# Nanobody design against a Bacillus cereus group 3D domain-containing protein

The target was a 3D domain-containing protein from the Bacillus cereus group, possibly a single domain of it.

Target sequence: MAKAKEEEKAKEIAKAKEEEKAKEVSKNNIQSAKRELTVVATAYTADPSENGTYGGRVLTAMGHDLTANPNMRIIAVDPKVIPLGSKVWVEGYGEAIAGDTGSAIKGNRIDVLMGSKSKAMNWGRQTVKVKIL

Starting nanobody (VHH), numbered sequentially rather than by an antibody scheme: EVQLQASGGGLVQAGGSLRLSCAASRSDLRYYLTGWYRQAPGKQRELVASIAYGDKTDYPDSVKGRFAISRDNAENTVYLQMNSLKPEDTAVYYCNTNDGPGRQFWGQGTQVTVSS

In silico complex, binder last:
């Protein structure tokens, strides 16, 4: 009994240390970002009424299945400004992949994927910083 | 606004092949999800091939192994190679591109007729 309690406590300490390491790595990535820009950001959802479908699925420009993964951290970008496949940090949204495009998403403009229309409406339209990691 | 032009349709005997082309203007197809669809009289339009950025492709079972989608970025053109054609493949073929969140653009159709 005493040995099992000691082992469980050691596992909890190791987990806490791993979580602290992950926080530190994330902070370091953001500080060493390759490039920073300011964009106008709107939001969209994976709802078929907002998107075209391919075989009943809403897909990103890079082929991510948003119907299966509606909460994926994906943004739509102008690929001439933010290369597709880039890892980014978006102020107020978090770390994401620049995985989508759109004819209305040009220049210093992005569209962030949200899991519901209410979350997308709450995001609205705002000016935010984007860091390319 | 994106403009798409599909071409390469025609009359072919069963077992034959055709190559369709979808040329784009005012958009660089490299960066957009592009698909080929077909619609036979009295039927719903159905997807037959898609190609994503980085050349990820997808096909429904009805054409898998017989149809191949590809892209030529220098020509800004997406192709559909259709092999082992069957009378059931007879349809008007359309290309489209996803105009980002919420929008698709469609080209004019090209007729493919497969005689038995």
């Amino acid at each position: 009994m005493a040995k099992a309690k000691e082992e469980e406590k050691a596992k909890e300490i190791a987990k806490a240390k791993e979580e602290e390491k992950a926080k530190e790595v994330s902070k370091n990535n953001i500080q060493s970002a390759k490039r920073e820009l300011t964009v106008v950001a709107t939001a969209y959802t994976a709802d078929p009424s907002e998107n075209g479908t391919y075989g009943g699925r809403v897909l990103t420009a890079m082929g991510h299945d948003l119907t299966a993964n509606p909460n994926m951290r994906i943004i739509a970008v102008d690929p001439k400004v933010i290369p597709l496949g880039s890892k980014v940090w978006v102020e107020g949204y978090g770390e994401a992949i620049a995985g989508d495009t759109g004819s209305a998403i040009k220049g210093n403009r992005i569209d962030v994927l949200m899991g519901s229309k209410s979350k997308a409406m709450n995001w609205g339209r705002q000016t935010v910083k984007v860091k390319i990691l | 606004e994106v403009q798409l032009q599909a071409s390469g349709g025609g009359l072919v005997q069963a077992g034959g092949s055709l190559r369709l082309s979808c040329a784009a203007s005012r958009s660089d197809l490299r960066y957009y999800l592009t698909g080929w669809y077909r619609q036979a009289p009295g039927k719903q339009r159905e997807l037959v091939a898609s190609i994503a950025y980085g050349d990820k492709t997808d096909y429904p079972d009805s054409v898998k192994g017989r149809f191949a989608i590809s892209r030529d970025n220098a020509e800004n053109t997406v192709y559909l190679q259709m092999n082992s054609l069957k009378p059931e493949d007879t349809a008007v073929y359309y290309c489209n591109t996803n105009d980002g969140p919420g929008r698709q653009f469609w080209g004019q159709g090209t007729q493919v007729t497969v005689s038995s």

Nothing here was measured: all structures and all effects on binding are computed predictions.

## Step 1: D99L

Binder D99, in CDR3, lay against target S103 and hydrogen-bonded to it through both backbone and side chain. With D99L, binding to the target rose sharply, per the model, and the variant became the incumbent.

L99 kept the backbone-to-backbone hydrogen bond and still rested on target S103. The aspartate's other hydrogen bonds disappeared, while binder R103 formed one to the same serine. A carboxylate is costly to strip of water, so its bonds may not have repaid that cost here.

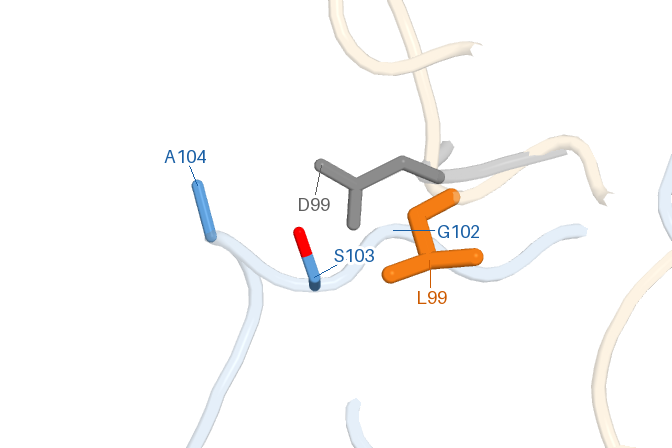
D99L beside target G102, S103 and A104, with the old side chain in gray, the new one in orange and target residues in blue. Throughout, dashed lines are the polar contacts of just the one model drawn; the text goes by what most predictions agree on, which may be fewer bonds.

## Step 2: N98G+R103K

In CDR3, binder N98 leaned on target Y54, and binder R103 hydrogen-bonded to target S103. For the N98G+R103K variant, binding probably deteriorated a great deal, and the incumbent stayed.

G98 made a backbone hydrogen bond to target Y54 but had no side chain to lay against it. K103 found no lasting partner, and binder N96 lost its hydrogen bond to Y54. Either substitution could have been responsible, since glycine loosens a loop and lysine lacks arginine's broad hydrogen-bonding head.

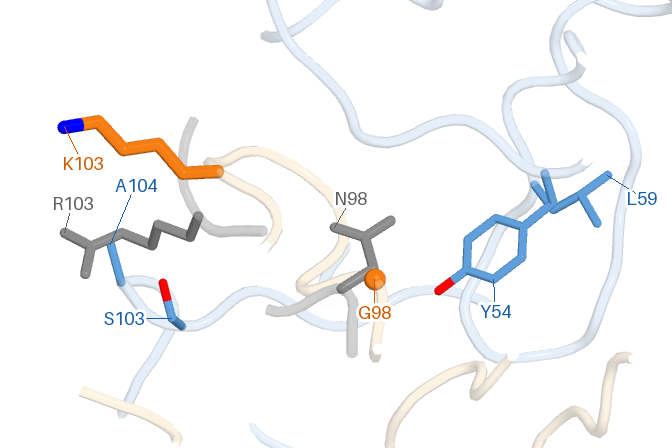
N98G+R103K with target Y54, L59, S103 and A104.

## Step 3: L33P

Binder L33, in CDR1, made hydrophobic contact with target Y54 and L59. The prediction was that L33P weakened binding severely, so it was dropped.

The variant could not be placed on the target with confidence, leaving no new contacts to interpret. Proline restricts the backbone and removes its amide hydrogen, which may have distorted this part of CDR1.

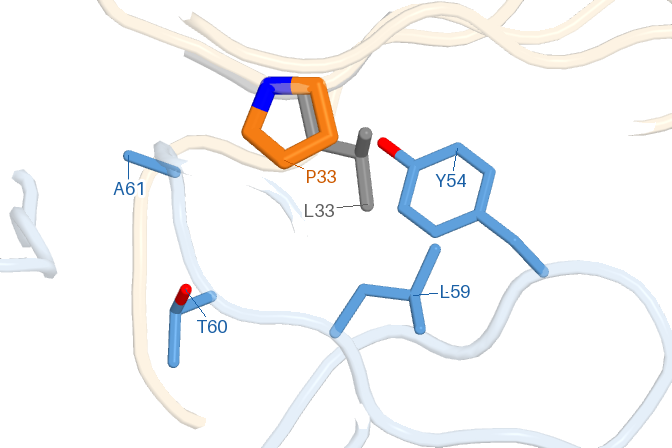
L33P with target Y54, L59, T60 and A61.

## Step 4: T34F

Binder T34, also in CDR1, only grazed target Y54. The T34F variant lost much of its predicted affinity and was not kept.

F34 made equally little contact with Y54, so the interface did not explain the result. One possibility is that the large ring crowded the nanobody's own structure.

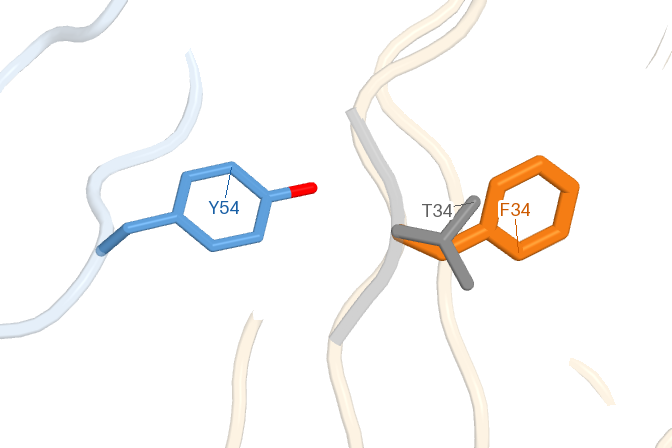
T34F with target Y54.

## Step 5: N98L+P101L

Binder N98 rested against target Y54, while binder P101, further along CDR3, brushed target E50 and N51. With N98L+P101L, binding dropped steeply, per the model, and the incumbent was retained.

No reliable binding arrangement emerged. Replacing both a polar residue and a rigid proline with leucine may have reshaped CDR3, but the effects of the two substitutions could not be separated.

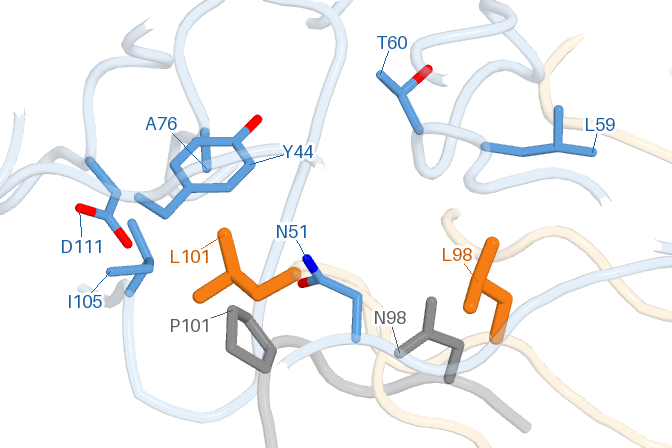
N98L+P101L with target residues including Y44, N51, L59 and T60.

## Step 6: L33P+P101A

Binder L33 sat against target Y54 and L59, and binder P101 lay at the edge of target E50 and N51. For L33P+P101A, binding probably deteriorated greatly, and neither substitution was carried forward.

The position of the binder on the target was again uncertain. L33P had done this alone in step 3, so the result said little about alanine at position 101.

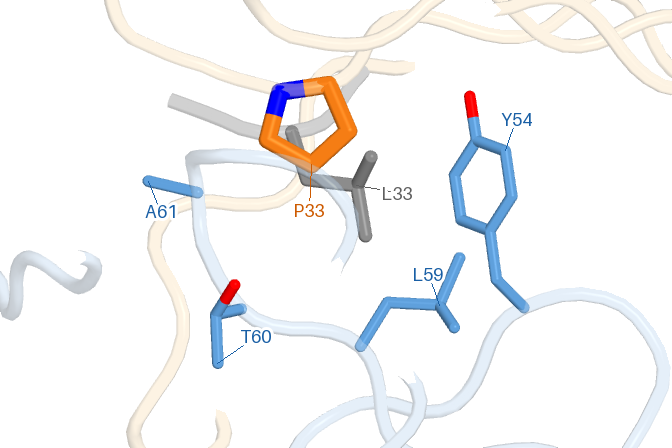
The L33P substitution with target Y54, L59, T60 and A61.

## Step 7: L33P+R103K

This step paired substitutions at binder L33, which touched target Y54 and L59, and binder R103, which hydrogen-bonded to target S103. L33P+R103K was expected to weaken binding severely and was set aside.

As with the other L33P variants, the modelled complex was too uncertain to read. The proline was enough to account for that, masking any effect of the lysine.

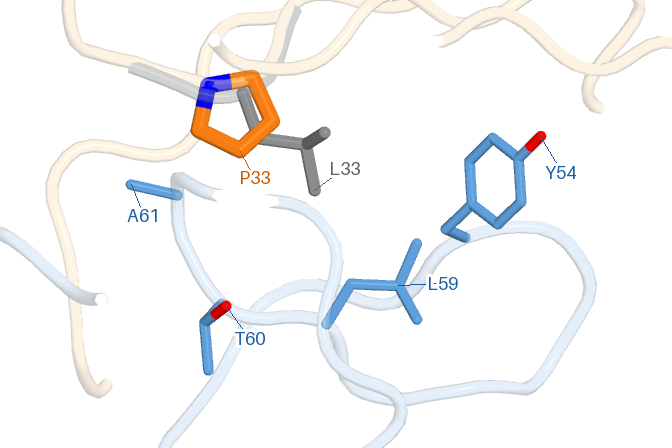
Target Y54, L59, T60 and A61 around the L33P substitution.

## Step 8: N98D+L99G

Binder N98 lay against target Y54, and its neighbor L99 rested on target S103 while sharing a backbone hydrogen bond with it. The N98D+L99G variant gained predicted affinity and became the incumbent.

D98, close to asparagine in size and shape, preserved the contact with Y54. G99 kept the backbone pairing and added further hydrogen bonding from its backbone to S103, and binder F105 came to rest on that serine. Glycine may have let the loop settle closer to the target, although neither substitution was tested alone.

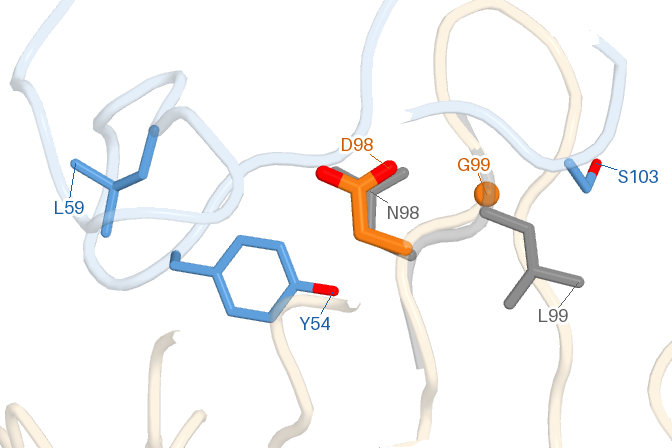
N98D+L99G with target Y54, L59 and S103.

## Step 9: D58E+G99Y

Binder D58, in CDR2, formed a salt bridge with target R57, and binder G99 held target S103 through its backbone. With D58E+G99Y, binding fell sharply, per the model, and the incumbent stayed.

E58 kept the salt bridge. Y99 kept the backbone pairing and lay against S103, but lacked glycine's additional hydrogen bonding. Binder Y32 and F105 lost contact with target S103. Around target Y54, binder Y37 lost its packing, while binder S50 gained contact and binder L33 gained a backbone hydrogen bond.

The bulky ring may have displaced its neighbors around the serine, though a cost from the longer glutamate could not be excluded.

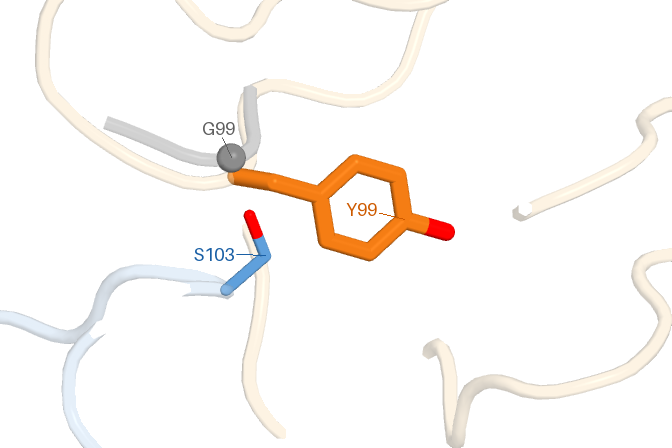
The G99Y substitution with target S103.

## Step 10: Y32Q+G99K

Binder Y32, in CDR1, covered target T101, G102 and S103 and hydrogen-bonded to target K106. Binder G99 was bonded to the same S103. For Y32Q+G99K, binding probably deteriorated markedly, and the pair was dropped.

Q32 had no persistent contact with the target. K99 retained the backbone pairing and touched S103, but brought a positive charge close to target K106. Binder R103 and F105 lost their packing against target A104 and S103 respectively, while binder L33 and S50 gained the same Y54 contacts as in step 9. Loss of the aromatic surface and charge repulsion were both plausible causes.

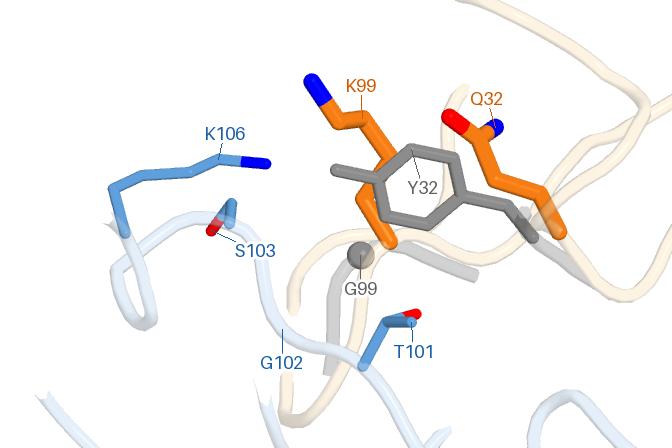
Y32Q+G99K with target T101, G102, S103 and K106.

## Step 11: Y53F

Binder Y53, in CDR2, lay against target M62 and L84 and shared a backbone hydrogen bond with target A61. The prediction was that Y53F left binding about the same, so the incumbent kept its tyrosine.

F53 reproduced all of these contacts. This hydrophobic patch apparently made use of the ring and the backbone, with little need for the hydroxyl.

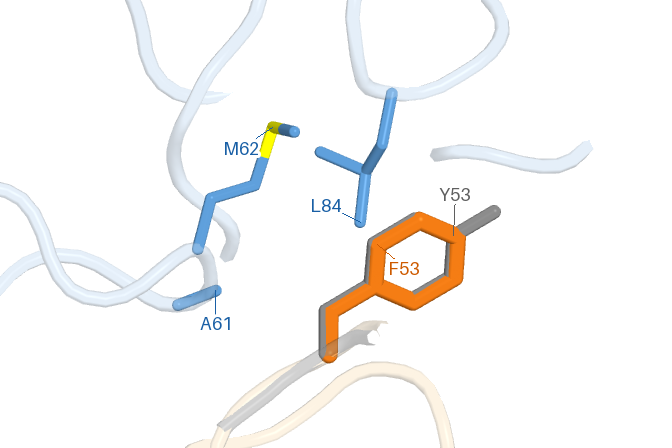
Y53F with target A61, M62 and L84.

## Step 12: A52G

The methyl group of binder A52, in CDR2, nestled against target M62. The A52G variant lost a great deal of predicted affinity and was not kept.

G52 no longer reached M62 and only skimmed target A61. Removing the methyl probably left a gap in the hydrophobic packing, and the extra flexibility may also have unsettled neighboring binder Y53.

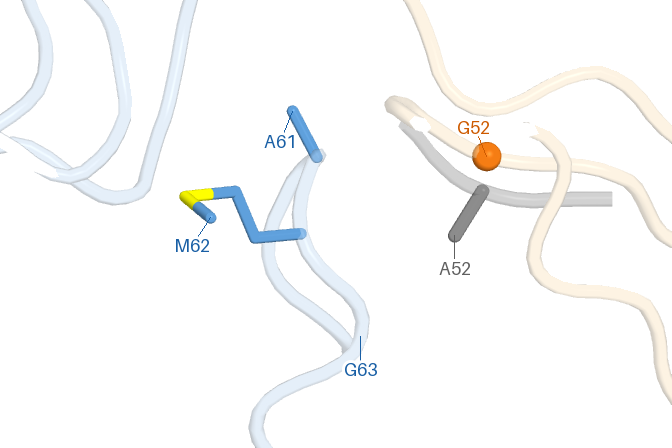
A52G with target A61, M62 and G63.

## Step 13: N96D

Binder N96, at the base of CDR3, hydrogen-bonded to target Y54. With N96D, binding dropped steeply, per the model, and the asparagine stayed.

D96 made no stable contact with the target. Binder Y37 also lost its packing against Y54, binder Y32 lost contact with target S103, and binder G99 lost part of its hydrogen bonding to that serine. Aspartate cannot donate a side-chain hydrogen bond as asparagine can, and its charge may have been poorly accommodated here, close to binder D98.

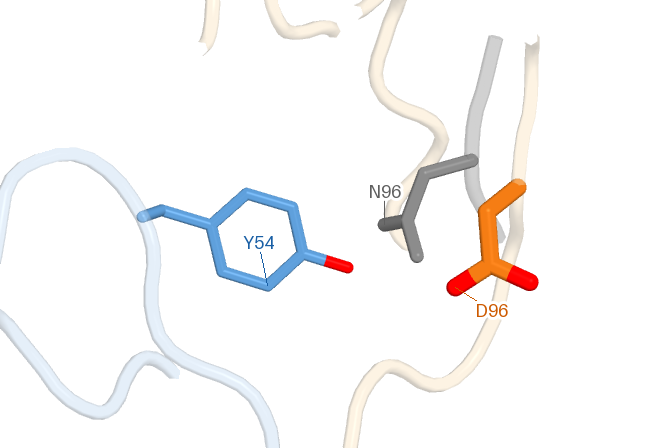
N96D with target Y54.

## Step 14: Q104L

Binder Q104, in CDR3, lay over target G52. For the Q104L variant, binding probably deteriorated, and the incumbent was unchanged.

L104 still covered G52, so the contacts offered no clear explanation. A polar amide may simply suit the exposed backbone of this target loop better than a hydrocarbon does.

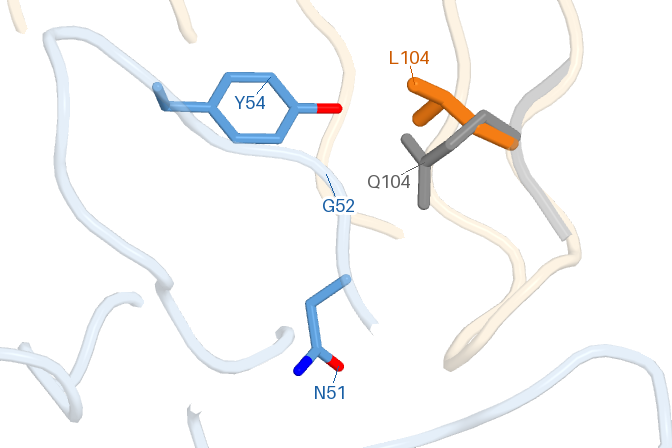
Q104L with target N51, G52 and Y54.

## Step 15: R103T

Binder R103 hydrogen-bonded to target S103 and stretched along target A104. R103T was expected to weaken binding and was not carried forward.

T103 made only glancing contact with the serine and was probably too short to replace arginine. Lysine had also failed to hold this contact in step 2, suggesting that the guanidinium group mattered as well as length.

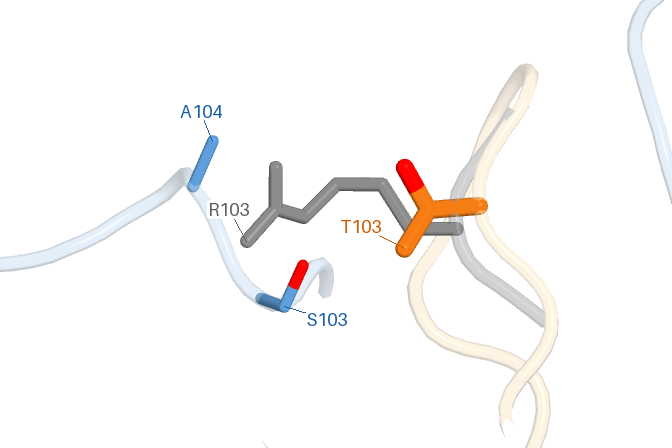
Binder R103T with target S103 and A104.

## Step 16: L33V

Binder L33 sat against target Y54 and L59. The L33V variant roughly kept its predicted affinity and did not replace the incumbent.

V33 touched both residues and also target A61. A smaller aliphatic side chain thus seemed adequate, supporting the idea that proline's effect had come from its backbone constraints.

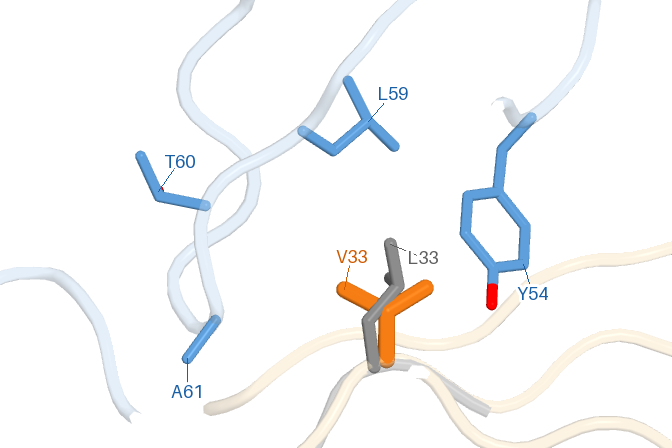
L33V with target Y54, L59, T60 and A61.

## Step 17: G102N

Binder G102, in CDR3, shared a backbone hydrogen bond with target E50. With G102N, binding held about steady, per the model, and the glycine was retained.

N102 made the same bond and added no contact. Asparagine can adopt many of the turn conformations that glycine favors, which may explain the tolerance.

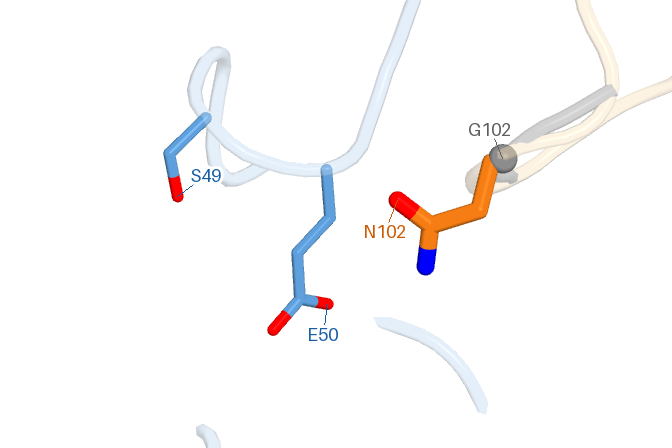
Binder G102N with target S49 and E50.

## The final design and what the target favors

The best design was the incumbent from step 8, which differed from the start by N98D+D99G. It was predicted to bind far better than the starting nanobody, with a confidently modelled interface.

Final sequence: EVQLQASGGGLVQAGGSLRLSCAASRSDLRYYLTGWYRQAPGKQRELVASIAYGDKTDYPDSVKGRFAISRDNAENTVYLQMNSLKPEDTAVYYCNTDGGPGRQFWGQGTQVTVSS

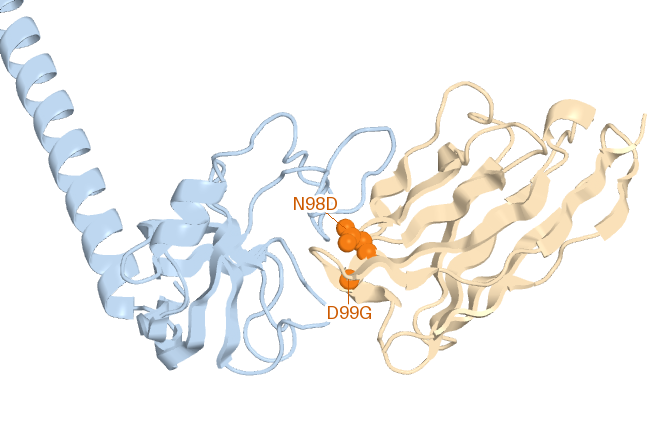
The final complex, with the target in pale blue, the binder in pale orange and the side chains that differ from the start as orange spheres.

The predictions favored a binder that surrounded target Y54, using an aliphatic leucine or valine at position 33, the amide of N96 and the similarly compact D98. Framework residues Y37 and L47 completed this site but were never varied.

At target T101 to K106, the favored arrangement combined aromatic binder Y32, binder R103 and backbone hydrogen bonding from binder position 99. Leucine there outperformed aspartate, and glycine did better still when paired with D98. At target M62 and L84, the predictions favored the methyl of binder A52 and an aromatic ring at binder position 53, with or without a hydroxyl. Toward the edges, acidic binder D58 met target R57, glutamine was preferred to leucine at binder position 104, and binder position 102 accepted glycine or asparagine.

In the binder, the predictions argued against proline at 33, phenylalanine at 34, glycine at 52, aspartate at 96 and threonine at 103. Glutamine at 32, glutamate at 58, glycine or leucine at 98, tyrosine or lysine at 99, leucine or alanine at 101 and lysine at 103 appeared only in unfavorable pairs, so the case against each was less certain.